# Minibinder substitutions against a mycobacterial PepSY domain

The binder covered a sheet of strands on a PepSY domain-containing protein from Mycobacterium, where exposed hydrophobic side chains lay among charged and polar ones. It also reached nearby loops, a helix and the proline-rich N-terminus. All structures and binding effects were predicted by computation, not measured.

Target: MRAAAPPDPQTPLHAGSVALATVPNGKVTLIRSQDTGSWRVVVAAPDGTDQSMDVSSDGVTLMVGPTPTNESDTDKAQTRAWAQAARVDYRAAAEKILATIAGASISELSLGDSNGTTVWQAVAWDSYIVEHRVTIDAVSSDVIANKQV

Starting 79-residue minibinder: LEELEREFASIRASGSTNRGVRERIEAKIRALGAATRDPELRAHILNLLIRVKAYYAAHDPDYWEEYDDFWQRRYRRYQ

The predicted pose of the binder on its target:
Amino acid sequence: MRAAAPPDPQTPLHAGSVALATVPNGKVTLIRSQDTGSWRVVVAAPDGTDQSMDVSSDGVTLMVGPTPTNESDTDKAQTRAWAQAARVDYRAAAEKILATIAGASISELSLGDSNGTTVWQAVAWDSYIVEHRVTIDAVSSDVIANKQV
Amino acid sequence: LEELEREFASIRASGSTNRGVRERIEAKIRALGAATRDPELRAHILNLLIRVKAYYAAHDPDYWEEYDDFWQRRYRRYQ
């Protein structure tokens, strides 16, 4: 059995699109590679409820979910605040990372806050297999940090 | 290459979260990546490294101790 071809760097964006289709008016807040090669995607519903899903490794098939996560009212309010503050959606954040790091493979992308600023944080790998931890301002799309690990 | 995939499969099957085991397989994967020039093969090596790290992130509660509060809170929230 031959291993699948190397992944298209757009695969996490495709996984996000599959997940979004299941949650009306939702916003992707997390995309993460899993140990099986599949993608975990979390989509926030308008009320702040997170819907968790697994998408196939090629980014095109919903495998598990959507499943509501168990969140406190505080967590839901926090998610609504991040979703309302962000002017940059997950696709724009991912495209910025791909433009910033040549040959990048994104293994994780998540919306949250850092020191009071709503940001996208990502783990991306360059063509030399070097891990980058990237922070993008979720309002301006500016790269705030690009730290090699 | 195929040997490292079998090693990871064995780790997954055993449920091991031993730090020494993690450090050894990661070091072997990185050494193979450094020795490999073929872009397609390097992409497969990277894919394996990402899956190994995802395994420990999901199964070792101490894995995230090295990461800042952002990643620790996000990971725990969606376990």
């Amino acid at each position: 059995m031959r291993a699948a071809a190397p992944p298209d760097p757009q695969t996490p964006l495709h996984a996000g699109s599959v997940a979004l289709a299941t949650v009306p008016n939702g916003k992707v807040t997390l995309i993460r590679s899993q140990d099986t090669g599949s993608w975990r995607v979390v989509v926030a519903a308008p009320d702040g409820t997170d819907q968790s899903m697994d998408v196939s490794s090629d980014g095109v098939t919903l495998m598990v979910g959507p499943t509501p996560t168990n969140e406190s009212d505080t967590d839901k309010a926090q998610t609504r605040a991040w979703a309302q503050a962000a002017r940059v959606d997950y696709r724009a954040a991912a495209e910025k990372i791909l433009a910033t790091i040549a040959g990048a493979s994104i293994s994780e992308l998540s919306l949250g806050d850092s020191n009071g600023t709503t940001v996208w944080q990502a783990v991306a790998w360059d063509s030399y297999i070097v891990e980058h931890r990237v922070t993008i301002d979720a309002v301006s799309s500016d790269v705030i940090a690009n730290k090699q690990v | 290459l195929e040997e490292l995939e079998r090693e990871f499969a064995s780790i997954r099957a055993s449920g091991s979260t031993n730090r020494g085991v993690r450090e050894r397989i990661e070091a072997k994967i990185r050494a193979l990546g450094a020795a490999t020039r073929d872009p397609e093969l390097r992409a497969h090596i990277l894919n394996l490294l990402i899956r190994v790290k995802a395994y420990y992130a999901a199964h070792d509660p101490d894995y995230w101790e090295e990461y800042d509060d952002f990643w620790q809170r996000r990971y725990r929230r969606y376990q």

Substitutions are in the binder, and the residues they contact are the target's.

## I50->E/R51->Y/F70->I

Binder I50 touched target S107 and W125, R51 met D35 and G37, and F70 covered S110–D113 and Q121. Predicted binding was greatly reduced from the start. No reliable complex emerged; placing a charge against W125 may have contributed.

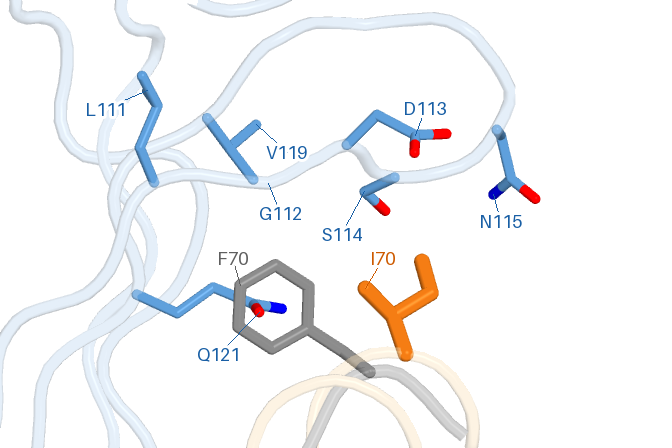
F70->I near target G112, D113 and Q121, with the old side chain gray, the new orange and target residues blue. The close-ups each come from a single predicted structure, whose polar contacts are dashed; the description keeps to bonds found in a majority of the models.

## R30->M/R42->T/L46->F

Binder R30 grazed target W125 and I129, L46 rested against both, and R42 hydrogen-bonded to the S127 backbone. The mutant was predicted to be very harmful. F46 added P7, but the S127 bond and several N-terminal contacts vanished, perhaps outweighing that gain.

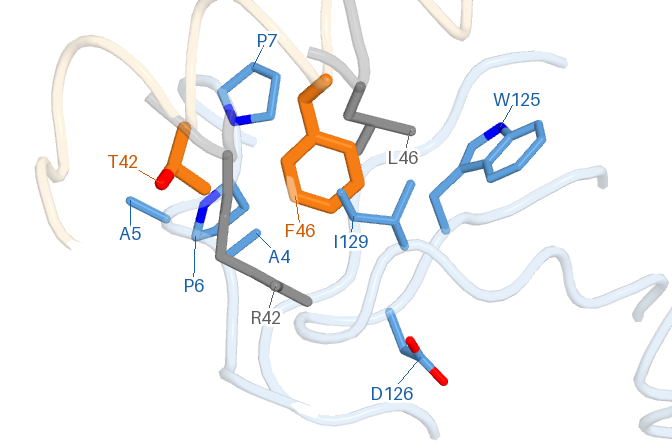
L46->F/R42->T near target A4, P7, W125 and I129.

## H44->W/W71->F/R74->S

Binder H44 lay along target A3–P6, W71 covered E108 and Q121–V123, and R74 hydrogen-bonded to T29, S110 and L111. Predicted binding improved, and all three substitutions entered the best design so far. W44 contacted R2 and A5–P7, F71 added R133, and S74 kept the S110 bond. A broad ring plausibly suited the prolines, though no substitution was tested alone.

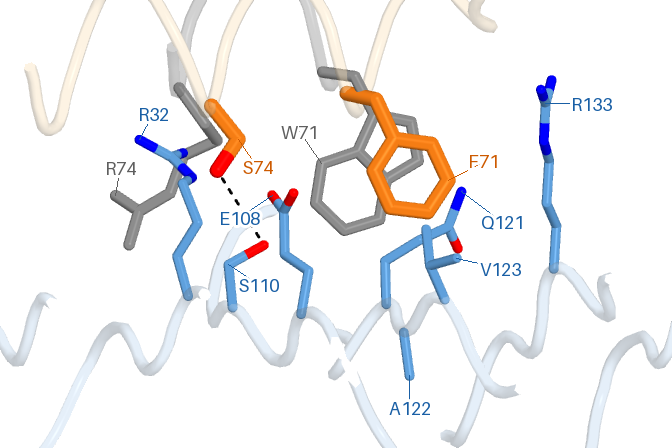
W71->F/R74->S near target S110, Q121, V123 and R133.

## F70->L/S74->P/Y78->H

Binder F70 touched target G112, D113, V119 and Q121, S74 bonded to S110, and Y78 met L30 and V42. The predicted effect was roughly neutral. L70 covered less surface, possibly offset by hydrogen bonds from P74 to R32 and from H78 to R32, R40 and D50.

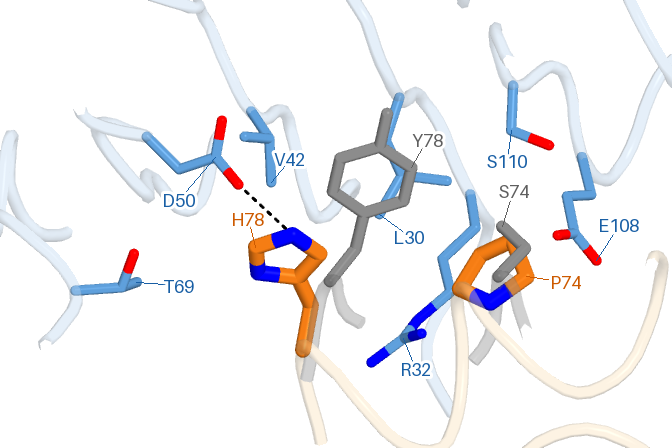
Y78->H/S74->P near target R32, D50 and S110.

## L1->M/E40->D/L46->F

Binder L1 had no stable partner, E40 touched target P6, and L46 leaned on W125. This combination was predicted to be strongly deleterious. D40 paired with R2, but F46 left W125 and binder W44 lost A5 and P6. Both F46 mutants fared poorly, suggesting limited room for a ring.

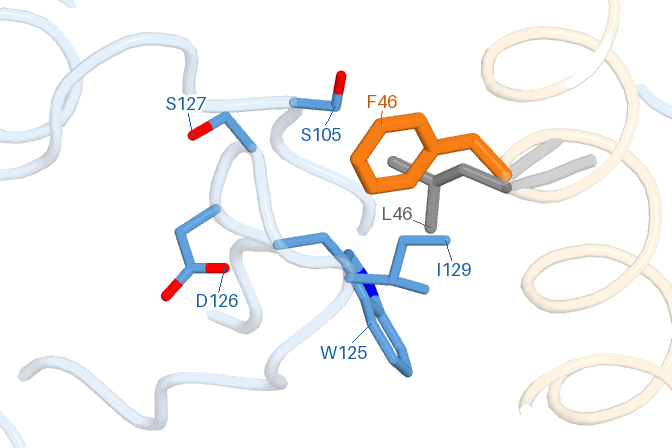
L46->F near target W125, S127 and I129.

## R51->K/Y67->M/D68->E

Binder R51 contacted target D35 and G37, while Y67 touched R133 and D68 skimmed it. Predicted binding was essentially unchanged. K51 preserved the charge and contacts, and E68 bonded to Q121 and R133, perhaps compensating as M67 disengaged.

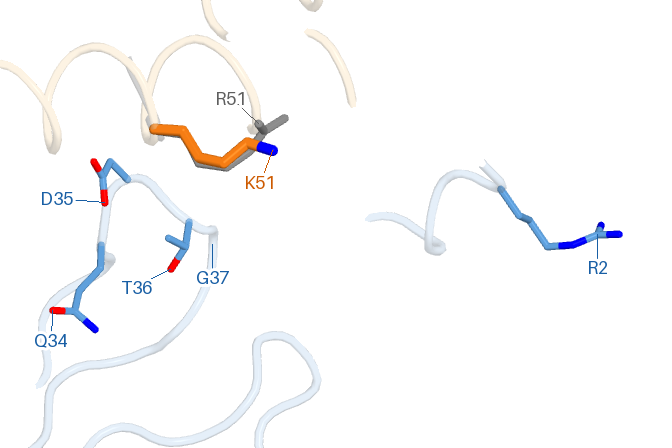
R51->K near target D35 and G37.

## R30->E/K53->L/D68->N

Binder R30 hydrogen-bonded to the target's I129 backbone, K53 lay against W125, and D68 brushed Q121, R133 and K147. Predicted binding was sharply reduced. The binder could not be placed reliably, leaving the cause uncertain, although glutamate cannot donate arginine's hydrogen bond.

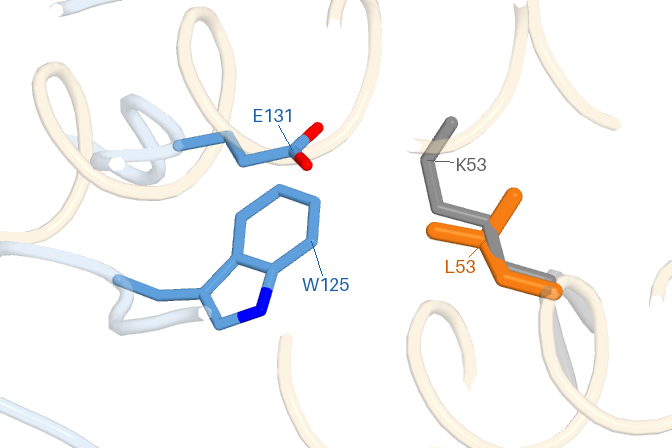
K53->L near target W125 and E131, with the mutant overlaid on the earlier pose.

## E5->D/R30->Q/R77->E

Binder E5 paired with target R2, R30 bonded to I129, and R77 engaged the D75–W82 helix. The substitutions were predicted to be largely harmless. D5 retained R2 and Q30 lost its bond, while in a shifted pose E77 formed possibly compensating salt bridges with R32 and R40.

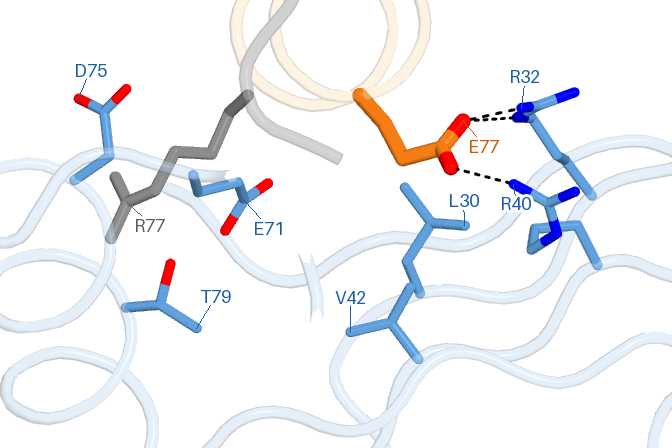
R77->E near target R32, R40, D75 and T79.

## L46->A/A54->D/F71->W

Binder L46 touched target W125, A54 adjoined Q34 and D35, and F71 spanned E108, Q121–V123 and R133. The prediction was a large reduction in binding. A46 lost W125, W71 lost R133, and D54 bonded to S33. Thinner hydrophobic contact and an acid beside D35 were both plausible causes.

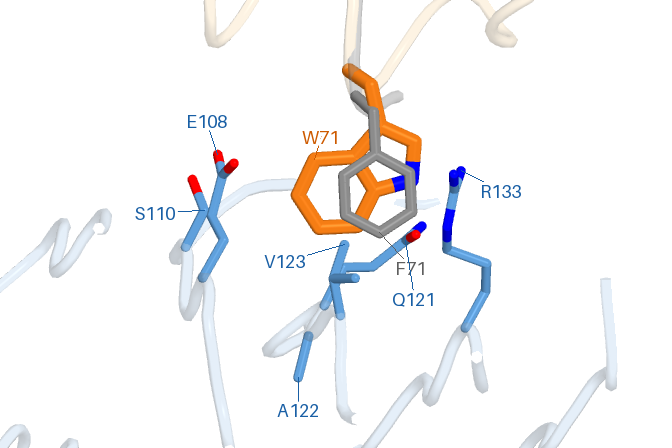
F71->W near target E108, Q121, V123 and R133.

## G33->Y/E40->I/Y67->D

Binder G33 scarcely reached target I129, E40 met P6, and Y67 met R133. Predicted binding stayed about level. Y33 engaged S127–I129, I40 kept P6, and D67 paired with K147. The added contacts did not explain the flat result.

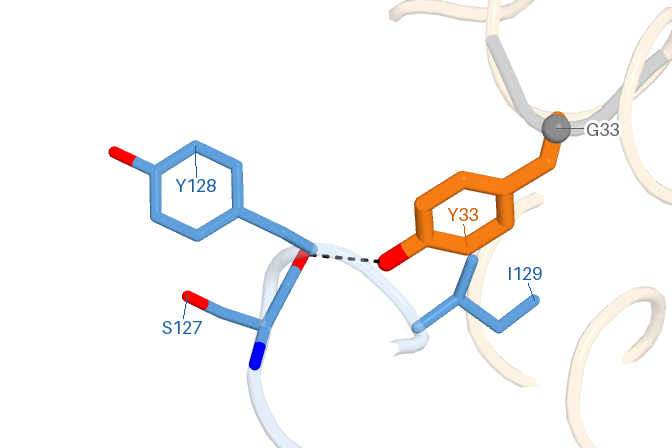
G33->Y near target S127, Y128 and I129.

## K53->E/F70->M/R77->A

Binder K53 flanked target W125, F70 covered the patch around G112, and R77 held the D75–W82 helix. The mutant was predicted to be harmful. E53 kept W125 but sat near E131, suggesting repulsion, while M70 lost D113 and V119 and A77 made no lasting contact.

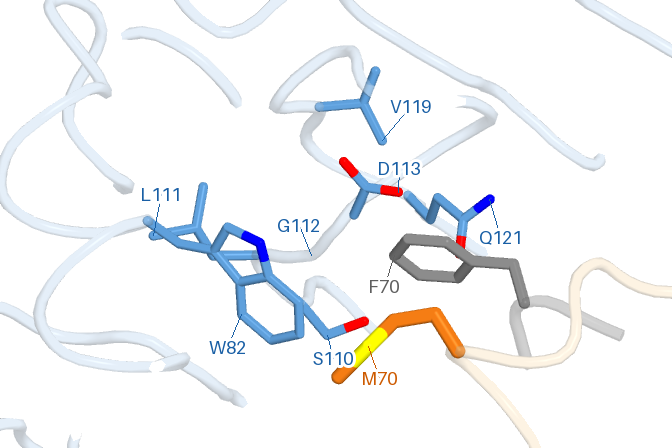
F70->M near target G112, D113, V119 and Q121.

## E5->L/R30->Q/A54->R

Binder E5 formed a salt bridge with target R2, R30 bonded to I129, and A54 sat against Q34 and D35. These substitutions were predicted to be highly deleterious. L5 lost R2, Q30 kept its bond, and R54 paired with D35 as binder R12 lost that partner. Together with D54, this hinted that position 54 needed a small residue.

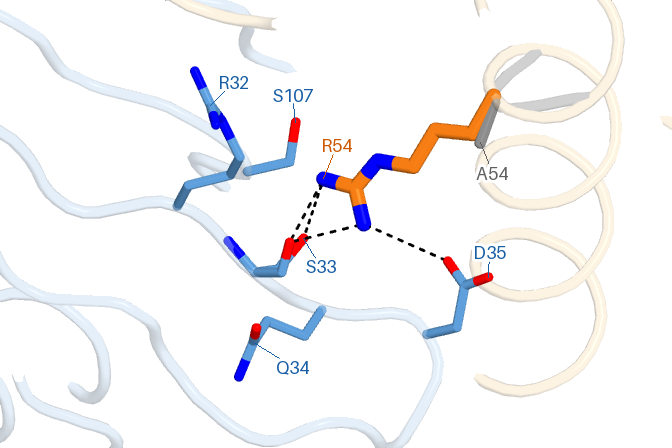
A54->R near target S33, Q34 and D35, with the old binder overlaid on the new pose.

## E66->D/Y67->D/Q79->Y

Binder E66 lacked a regular partner, Y67 touched target R133, and Q79 grazed R40. Little changed in predicted binding. D67 paired with R133 and Y79 reached R32 and E108, gains perhaps cancelled by binder F70 leaving G112 and D113.

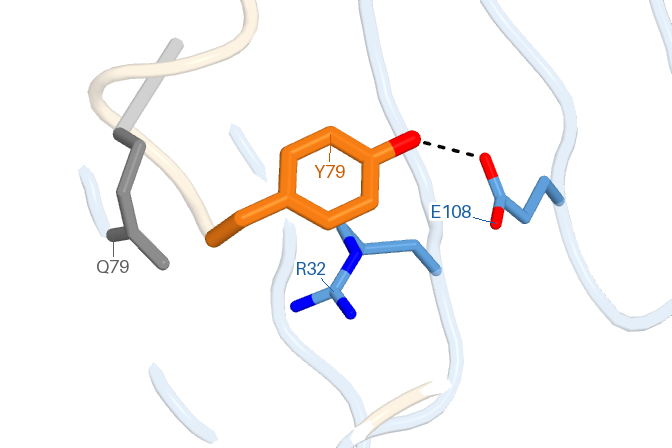
Q79->Y near target R32 and E108, with the old binder overlaid on the new pose.

## E40->L/F70->L/Y78->M

Binder E40 met target P6, F70 lay over the G112 patch, and Y78 contacted L30 and V42. Predicted binding was reduced. L40 kept P6, but L70 retained only Q121 and M78 moved to R32 and R40. Since L70 had appeared in a neutral mutant, losing both rings may have mattered.

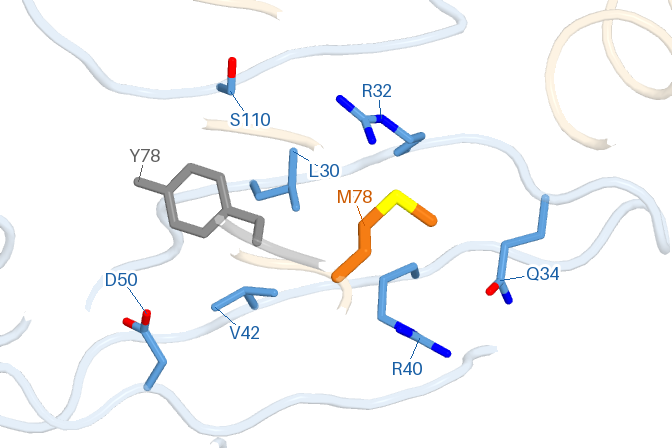
Y78->M near target L30, R32, R40 and V42.

## Y67->R/F71->R/R77->A

Binder Y67 and F71 shared target R133, F71 also covered E108 and Q121–V123, and R77 gripped the target helix. The mutant was predicted to be about neutral. The pose shifted, R67 disengaged, and A77's backbone bonded to R32. R71's salt bridge with E108 possibly balanced repulsion from R133.

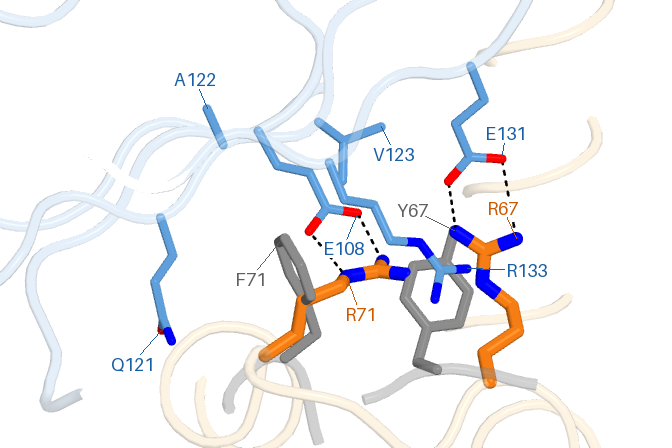
F71->R/Y67->R near target E108, V123 and R133.

## A43->P/Y55->R/Y75->F

Binder A43 lightly touched target P7, Y55 met D35, and Y75 met R32. A deleterious effect was predicted. All three kept their partners, so contacts explained little, although proline may have strained its helix.

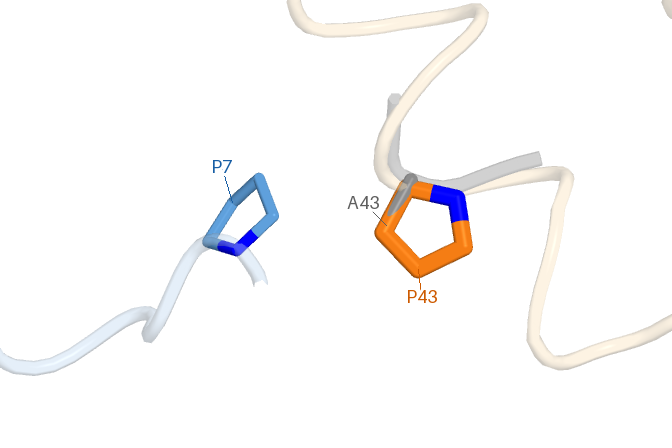
A43->P near target P7.

## E40->V/Y67->Q/Y75->R

Binder E40, Y67 and Y75 rested against target P6, R133 and R32, respectively. The substitutions were predicted to be beneficial and were kept. V40 covered A5 and P6, Q67 hydrogen-bonded to R133, and binder D68 gained a salt bridge there. These nonpolar and polar matches may have outweighed R75's closeness to the similarly charged R32.

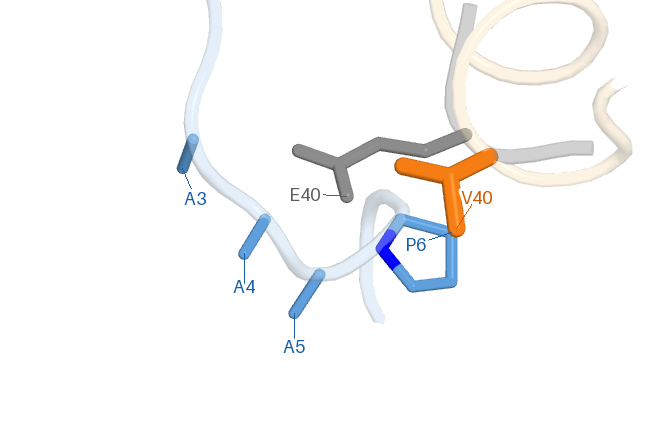
E40->V near target A5 and P6.

## The final design and what the target favored

The best design overall carried E40->V/H44->W/Y67->Q/W71->F/R74->S/Y75->R, and its predicted binding was greatly improved over the start, with a confidently modelled interface.

Final sequence: LEELEREFASIRASGSTNRGVRERIEAKIRALGAATRDPVLRAWILNLLIRVKAYYAAHDPDYWEEQDDFFQRSRRRYQ

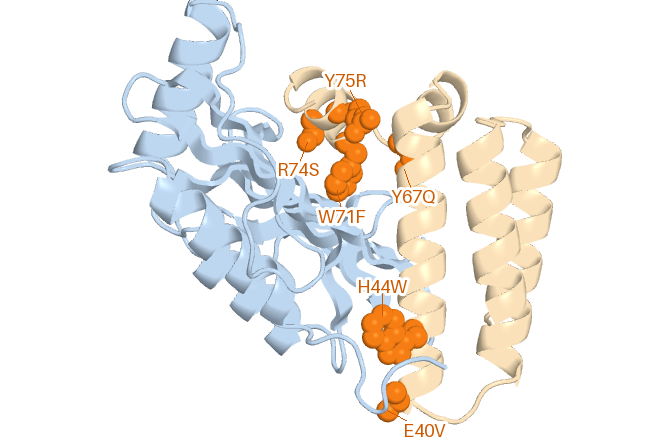
The final complex, with the target pale blue, the binder pale orange and substituted side chains as orange spheres.

Substitutions always came in groups, so preferences at single positions are inferences. Along one binder helix, the predictions favored nonpolar V40 and broad W44 against the target's N-terminus, aliphatic L46, L49 and I50 around target W125, and small A54 beside target D35. Further along, they favored aromatic F70, F71 and Y78 on the sheet, although arginine at 71 and histidine at 78 were tolerated in combination. Polar links completed the interface, joining binder E5, R12, R42 and S74 to target R2, D35, S127 and S110, respectively, and binder Q67 and D68 to target R133.

The predictions argued against mutants with acids at binder positions 50 or 53, either charge at 54, phenylalanine or alanine at 46, proline at 43, or the rings at both 70 and 78 removed.